Fitting a nanobody around a tryptophan of a Rap1a domain protein

A tryptophan on a loop was the most distinctive residue of this site, offering a broad aromatic ring to any binder that approached it. The target was a Rap1a immunity protein domain-containing protein from Aestuariivirga, possibly just one domain of it, and the binder was a nanobody (VHH) of 119 residues. All structures and binding effects described here were computed predictions, and none was measured.

Target sequence: MIRTSRLLSAALFALAGLAPLPASAGTVTGQQLLSLCTANMWGKGHATEAAECMGYVIGVSDTFNCIESDHGFTWDSGRGVSQPAMVASVVQWLQNHPEALQFEAHRVVGAALQAAFPCK

Starting nanobody: EVQLVESGGGLVQPGGSLRLSCAASGRTSSIYYIGWFRQAPGQEREFVALINWGSGRTDYSDSAKGRFTISRDNAKNTVYLQMNSLKPEDTGVYFCAASTFPNELPDYWGQGTQVTVSS

Structure prediction before any mutation:
């Protein structure tokens, strides 16, 4: 009924699972980021939301690359990807991963950029 | 490399209707939003309506809601603006516009088609 060797495996994976997660006041979720990044910029009153989206995505993208990972994510920052293309990759990734809408948005950006612009 | 060509403009009386067309060609698979702006003489270009190329979701300016309908014919790569209950305030040059990304203003513009609403 037990439990064969799970103690050793659990201990090893528990240490990996104890890696510090970012503590975040006023945490941006995947849902909030998607809402900002898809606000209708053609109409009036959405320039602030579009700027917040871009600033968030660029800010996170600056924290990691193919040499320095962040939370296990890497991405090819040297490829010359445009800022709008980076945002589009985040939007597309969230639309394909609706379970991630409740995740922390910085993890979403990491996963999306890695998926769209992988390191060689 | 998206080209947009408008048609269907003209002179119409107040209360009348007009249907504008915008034919898209080139790399049309790269379009995210496509839609319409208008510009009256001496005024800034203003948003009228858009449609999401992939999902078909629409959005309208306050002045267009309830009177104008944007639609897309997927087989013809053509977007339509049905304008009903036209008013003199709707007079202007109507531009088809498109963007390749969700968070930016249009990258591509047509040359415009004149709409004149007067008695």
């Amino acid at each position: 009924m037990i439990r064969t060797s799970r103690l050793l495996s659990a201990a090893l994976f528990a240490l990996a699972g104890l890696a510090p997660l970012p503590a975040s006041a006023g945490t941006v979720t995947g849902q909030q980021l998607l809402s900002l990044c898809t606000a209708n910029m053609w109409g009036k009153g959405h320039a602030t939301e579009a700027a917040e989206c871009m600033g968030y995505v660029i800010g996170v993208s600056d924290t990691f690359n193919c040499i320095e990972s962040d939370h296990g994510f890497t991405w090819d920052s040297g490829r010359g990807v445009s800022q709008p293309a980076m945002v589009a990759s985040v939007v597309q990734w969230l639309q394909n991963h609706p379970e991630a809408l409740q995740f922390e948005a910085h993890r979403v950006v990491g996963a999306a950029l890695q998926a769209a612009f992988p390191c060689k | 490399e998206v080209q947009l060509v408008e048609s269907g403009g003209g002179l119409v009386q107040p209360g009348g209707s007009l249907r504008l067309s915008c034919a898209a060609s080139g790399r049309t698979s790269s379009i995210y939003y496509i839609g319409w702006f208008r510009q009256a003489p001496g005024q800034e270009r203003e948003f009228v309506a858009l449609i999401n190329w992939g999902s078909g979701r629409t959005d309208y300016s306050d002045s267009a809601k309830g009177r104008f309908t944007i639609s897309r014919d997927n087989a013809k790569n053509t977007v339509y603006l049905q304008m009903n209950s036209l008013k003199p305030e709707d007079t202007g040059v109507y531009f088809c516009a498109a963007s390749t990304f969700p968070n930016e203003l249009p990258d591509y513009w047509g040359q415009g088609t004149q709409v004149t609403v007067s008695s």

Residues are numbered sequentially along each chain, without an antibody numbering scheme. In the starting model the target's tryptophan, Trp42, was surrounded by the nanobody's Tyr33 from CDR1, Phe37 and Phe47 from the framework, Leu50 from CDR2, and Ala97, Ser99 and Pro106 from CDR3. Binder Glu104 made a backbone hydrogen bond to it, and binder Asp59 hydrogen-bonded to target Asn40. The CDR3 residues Phe101, Pro102 and Asn103 lay against a target helix bearing Pro84, Ala85, Val87 and Ala88. Each variant was built from, and compared with, the best design up to that point, called the parent sequence.

Under p.Leu50Ala/p.Pro106Gln, predicted affinity for the target went down sharply. Leu50 had rested against target Asn40 and Trp42, and Pro106 against Trp42. The variant could not be placed reliably, so its contacts were unknown. Shortening one nonpolar side chain and making the other polar may have uncovered the tryptophan, although the two effects could not be separated.

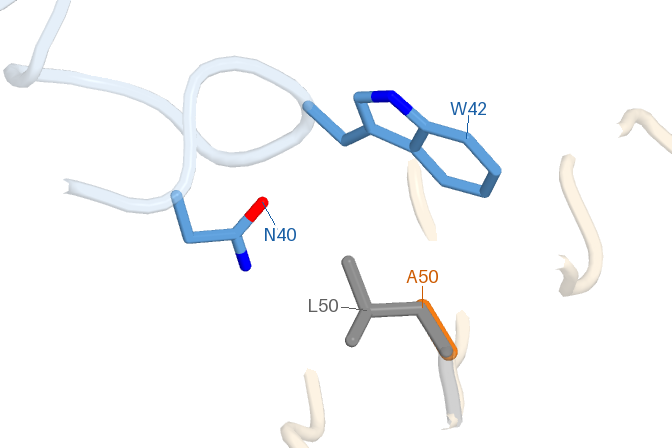
The p.Leu50Ala substitution, overlaid on the parent's pose, with the old side chain in gray, the new one in orange, and target Asn40 and Trp42 in blue. In every panel, a dashed line is a polar contact in that particular model; some don't hold up in repeat predictions, and the text doesn't count them.

For the p.Ser99Thr/p.Pro106Ile variant, binding was predicted to deteriorate greatly. Both original residues had touched target Trp42, and no dependable binding mode emerged after the change. Threonine and isoleucine branch close to the backbone, so either might have crowded the ring or reshaped CDR3.

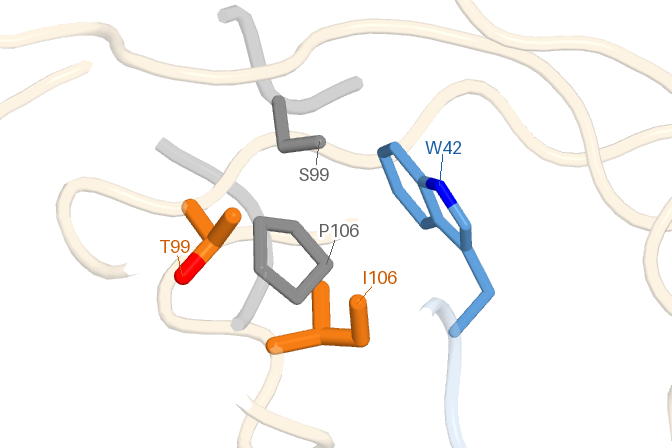
The p.Ser99Thr/p.Pro106Ile substitutions beside target Trp42.

Following p.Tyr32Gln, the modelled complex was less stable. Tyr32 in CDR1 had only grazed target Thr38, Val91 and Gln95, and glutamine made no consistent contact. Elsewhere, binder Phe47 reached target Asn40 and binder Pro102 reached target Val87 and Val91, while binder Ser99 lost its packing against Trp42. The tyrosine may have helped to position the loops, since its own light contacts hardly explained the loss.

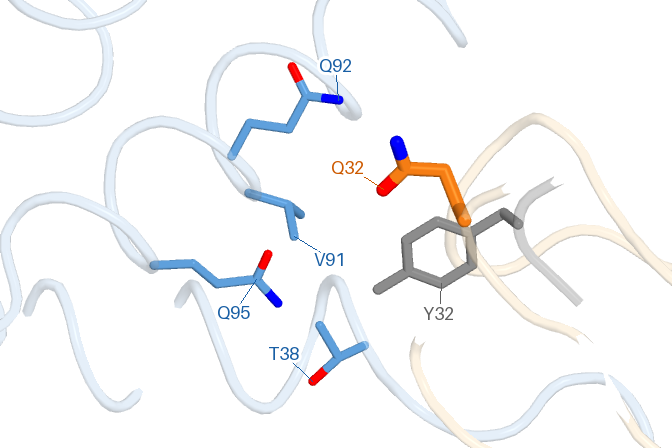
The p.Tyr32Gln substitution with target Thr38, Val91, Gln92 and Gln95.

Under p.Ile34Pro/p.Gly35Asn, computed affinity fell steeply. These CDR1 residues had made only glancing contact with target Trp42, and the variant had no trustworthy placement. The cause may have lain within the nanobody, since proline removes a backbone hydrogen-bond donor and asparagine needs room that glycine does not.

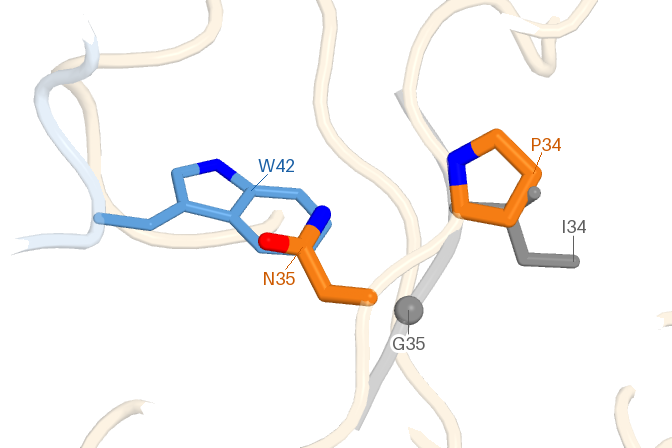
The p.Ile34Pro/p.Gly35Asn substitutions, overlaid on the parent's pose, near target Trp42.

For the p.Tyr33Leu/p.Ser99Asn variant, predicted binding deteriorated. Both new side chains met target Trp42, as the old ones had, but binder Ala97 no longer packed against it. The ring may have sat differently among its neighbours, though neither substitution could be singled out. The starting nanobody remained the parent sequence.

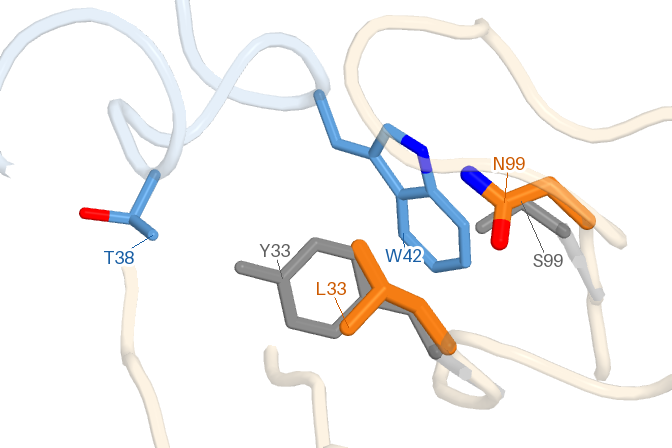
The p.Tyr33Leu/p.Ser99Asn substitutions with target Thr38 and Trp42.

Following p.Leu50Val, the complex was predicted to be less stable. Leucine had spanned target Asn40 and Trp42, whereas valine, one carbon shorter, reached only Trp42. A new contact between binder Glu104 and target Pro84 did not make up the difference. Position 50 apparently needed reach as well as nonpolar character.

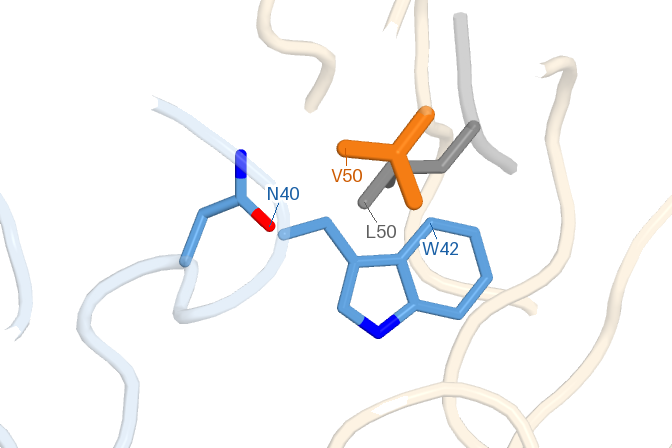
The p.Leu50Val substitution beside target Asn40 and Trp42.

Under p.Tyr33Asn/p.Ala98Gly, predicted affinity went up. Asn33 kept the tyrosine's contact with target Trp42, and Gly98, like alanine, merely brushed it. Binder Asp59 now also packed against target Asn40, and binder Pro102 against target Val91. Smaller residues may have let the surfaces settle closer together. Both substitutions were carried forward in the new parent sequence.

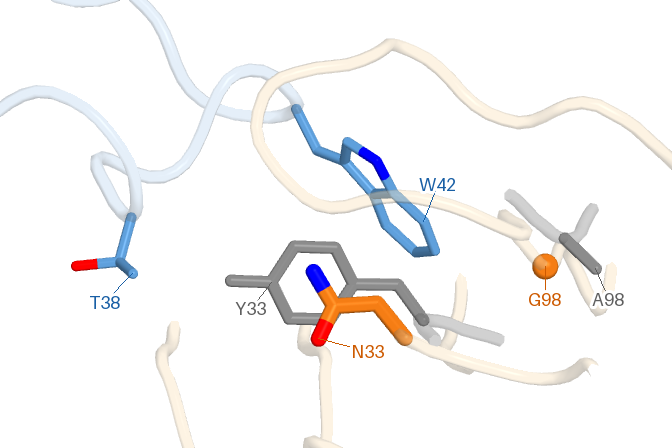
The p.Tyr33Asn/p.Ala98Gly substitutions with target Thr38 and Trp42.

For the p.Ala97Ile/p.Gly98Pro variant, modelled binding deteriorated severely. In the parent sequence both residues, at the base of CDR3, touched target Trp42 only lightly. The variant gave no reliable complex. Added bulk at 97 or a constrained backbone at 98 could have redirected the loop.

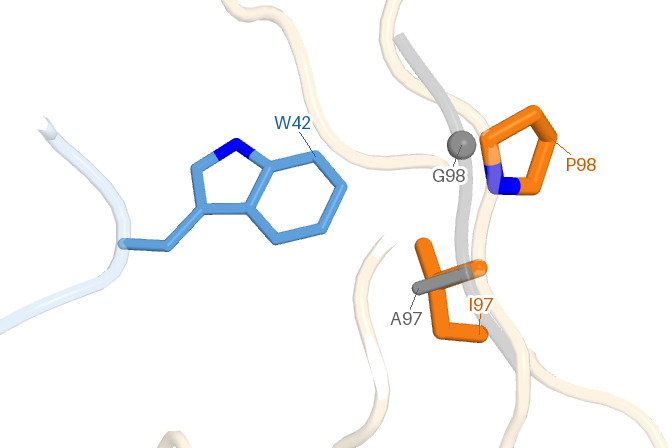
The p.Ala97Ile/p.Gly98Pro substitutions, overlaid on the parent's pose, near target Trp42.

Following p.Asn103Val/p.Pro106Trp, the computed complex was far less stable. In the parent sequence, Asn103 lay against target Ala50 and hydrogen-bonded to its backbone, while Pro106 lay against target Trp42. The variant's placement was too uncertain to assign contacts. A tryptophan may have been too large for the proline's space, but valine also gave up a hydrogen-bonding side chain.

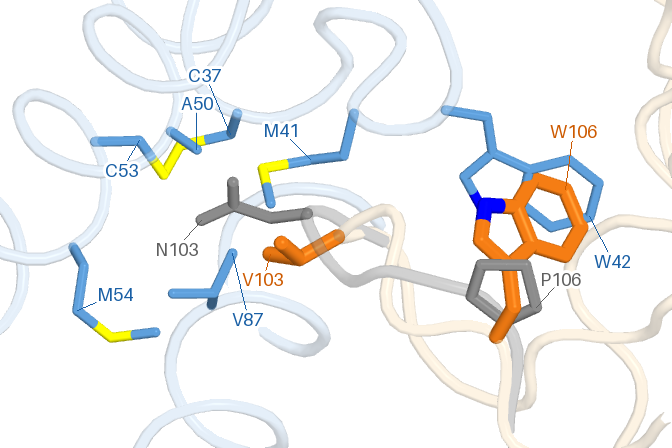
The p.Asn103Val/p.Pro106Trp substitutions, overlaid on the parent's pose, with target Cys37, Met41, Trp42, Ala50, Cys53, Met54 and Val87.

Under p.Asp59Thr, expected affinity dropped sharply. Asp59 in CDR2 had both hydrogen-bonded to and packed against target Asn40, and this one substitution left no convincing binding mode. A carboxylate is a good acceptor for an asparagine amide, and the neutral, branched threonine probably could not reproduce that pairing.

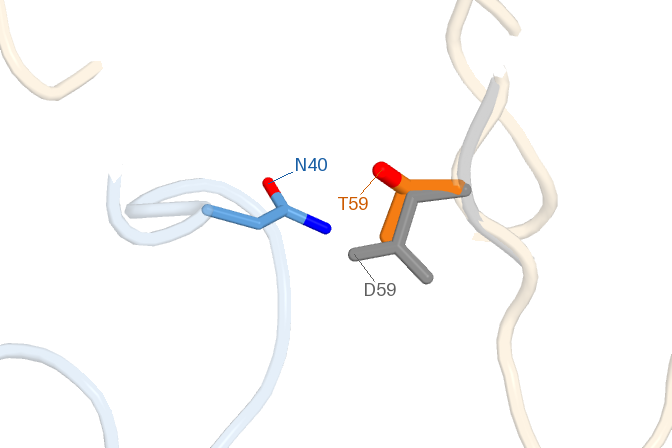
The p.Asp59Thr substitution, overlaid on the parent's pose, beside target Asn40.

For the p.Ser99Asn/p.Glu104Thr variant, binding was predicted to improve. Asn99 packed against target Trp42, which serine had only skimmed in the parent sequence. Thr104 retained the backbone hydrogen bond to Trp42 and added contact with target Pro84, a suitable partner for its methyl group. Either could have helped, but Asn99 had earlier appeared in a poorer variant alongside Leu33, so it did not guarantee a gain. This variant became the parent sequence.

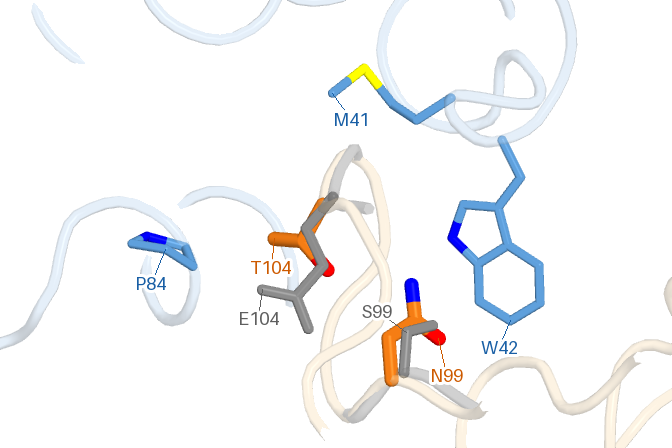
The p.Ser99Asn/p.Glu104Thr substitutions with target Met41, Trp42 and Pro84.

Following p.Asn33Tyr, the predicted complex was less stable. Both residues contacted target Trp42, so the contacts did not explain the difference. This reversion did isolate position 33, showing that asparagine was favored over the original tyrosine in this background, and Asn33 was kept.

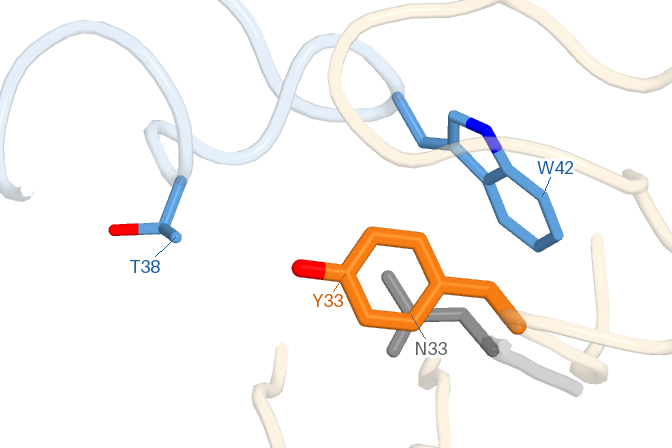
The p.Asn33Tyr substitution with target Thr38 and Trp42.

Under p.Asn103Lys/p.Pro106Tyr, modelled affinity went down by a wide margin. Asn103 had engaged target Ala50, and Pro106 target Trp42, but the variant could not be positioned with confidence. Lysine may have brought a charge into nonpolar surroundings, or tyrosine may have crowded the tryptophan. As in the earlier replacements of Pro106, a second substitution obscured the proline's own contribution.

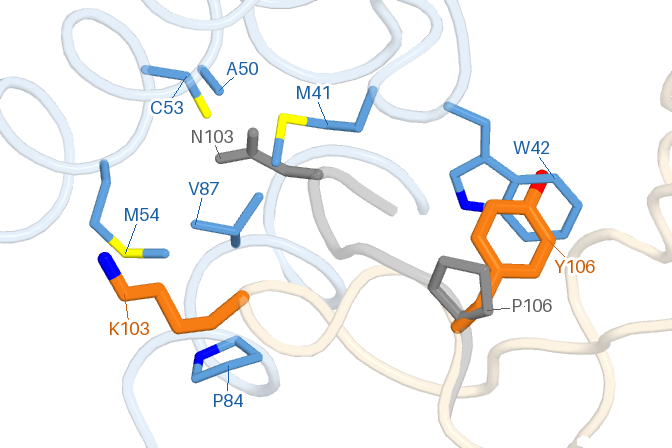
The p.Asn103Lys/p.Pro106Tyr substitutions, overlaid on the parent's pose, with target Met41, Trp42, Ala50, Cys53, Met54, Pro84 and Val87.

For the p.Gly35Ile/p.Asn99Ile variant, computed binding deteriorated greatly. Gly35 had been just within reach of target Trp42, and Asn99 had rested against it. No credible complex was obtained with the isoleucines. Both variants that gave position 35 a side chain fared badly, which suggested limited space there, although each carried another substitution.

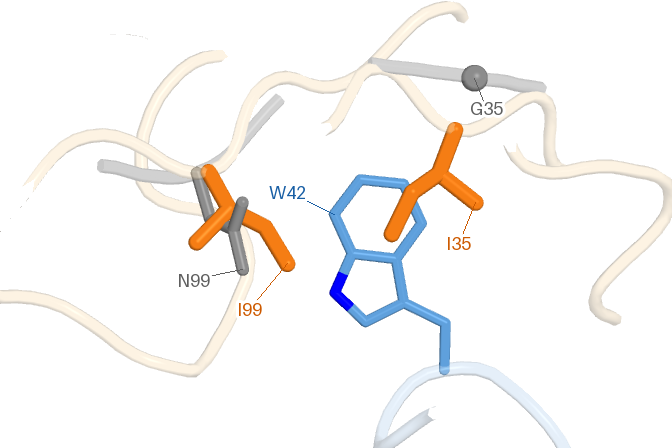
The p.Gly35Ile/p.Asn99Ile substitutions, overlaid on the parent's pose, near target Trp42.

Following p.Asn103Leu, the modelled complex was more stable. The hydrogen bond to the backbone of target Ala50 disappeared, but leucine nestled among target Cys37, Ala39, Met41, Ala50, Cys53 and Val87. Filling this nonpolar pocket apparently outweighed both the missing bond and a lost contact between binder Leu105 and target Met41. Leu103 joined the parent sequence.

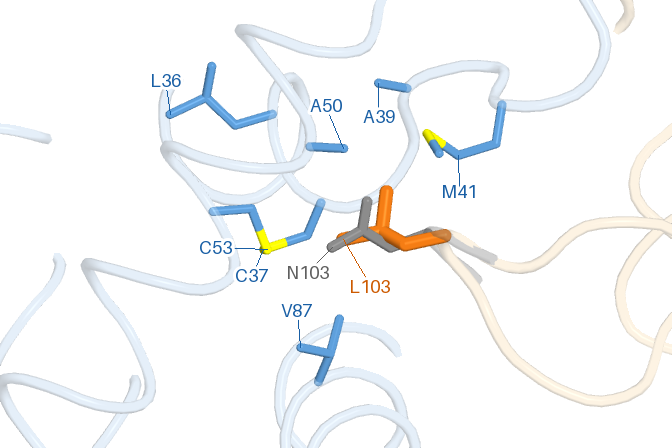
The p.Asn103Leu substitution among target Leu36, Cys37, Ala39, Met41, Ala50, Cys53 and Val87.

Under p.Asn33Tyr/p.Leu103Tyr, predicted affinity fell steeply. Position 33 still touched target Trp42. Tyr103 kept target Met41, Ala50 and Val87 and reached Met54, but lost Cys37, Ala39 and Cys53, while binder Pro102 lost contact with Val87. Tyr33 alone had caused a smaller setback earlier, so a poor fit of the aromatic ring at 103 probably added to the damage.

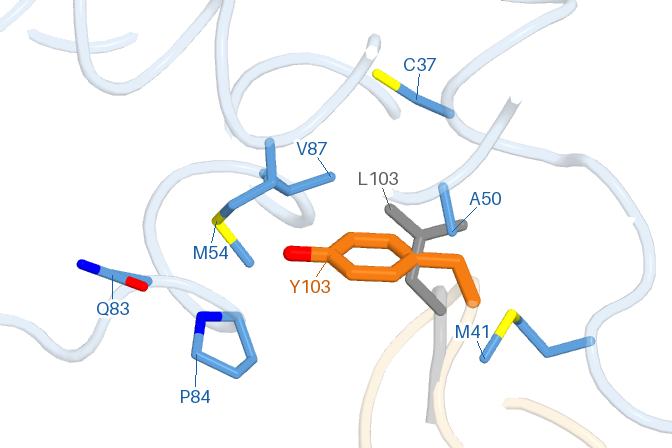
The p.Leu103Tyr substitution with target Cys37, Met41, Ala50, Met54, Gln83, Pro84 and Val87.

For the p.Asp59Ser/p.Leu103Met variant, binding was expected to deteriorate severely. Ser59 preserved both the hydrogen bond and the packing with target Asn40, though without aspartate's charge. Met103 touched target Cys37, Met41 and Ala50 but no longer Ala39, Cys53 or Val87. The flexible, unbranched methionine may have filled the pocket less well, but a cost from serine could not be excluded.

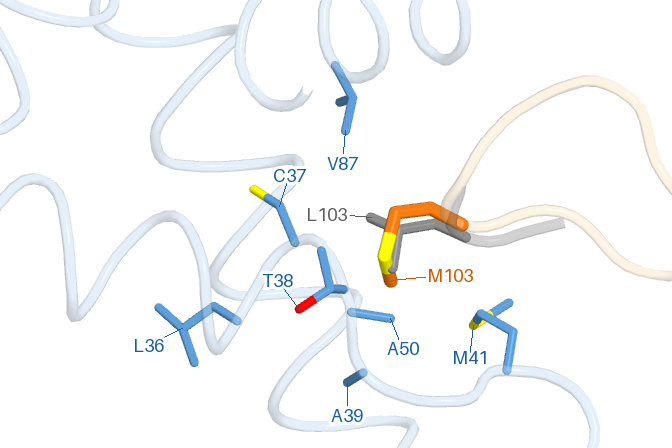
The p.Leu103Met substitution with target Leu36, Cys37, Thr38, Ala39, Met41, Ala50 and Val87.

The best design overall carried p.Tyr33Asn/p.Ala98Gly/p.Ser99Asn/p.Asn103Leu/p.Glu104Thr. Its predicted binding was far better than that of the starting nanobody, and its interface was modelled with moderate confidence.

Final nanobody: EVQLVESGGGLVQPGGSLRLSCAASGRTSSIYNIGWFRQAPGQEREFVALINWGSGRTDYSDSAKGRFTISRDNAKNTVYLQMNSLKPEDTGVYFCAGNTFPLTLPDYWGQGTQVTVSS

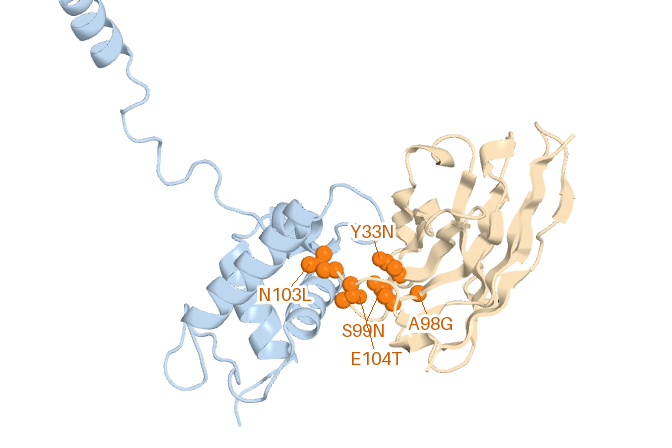
The whole final complex, with the target in pale blue, the binder in pale orange, and side chains that differ from the start as orange spheres.

The predictions favored a binder that enclosed target Trp42 and filled the nearby nonpolar pocket. The enclosure came from binder Asn33, Phe37, Phe47, Leu50, Asn99 and Pro106, with a backbone hydrogen bond from Thr104. Asparagine was preferred to tyrosine at 33, whereas Gly98, Asn99 and Thr104 were supported only as members of pairs. The pocket was best served by a branched, nonpolar leucine at 103, with binder Phe101 and Pro102 covering the adjacent helix. Around target Asn40, the models favored the reach of leucine at 50 and a hydrogen-bonding aspartate at 59.

The predictions argued against valine at binder position 50, threonine at 59 and glutamine in place of Tyr32. On the less direct evidence of paired substitutions, they also disfavored replacing Pro106, adding bulk at 35 or 97, placing proline at 34 or 98, and exchanging Leu103 for tyrosine or methionine.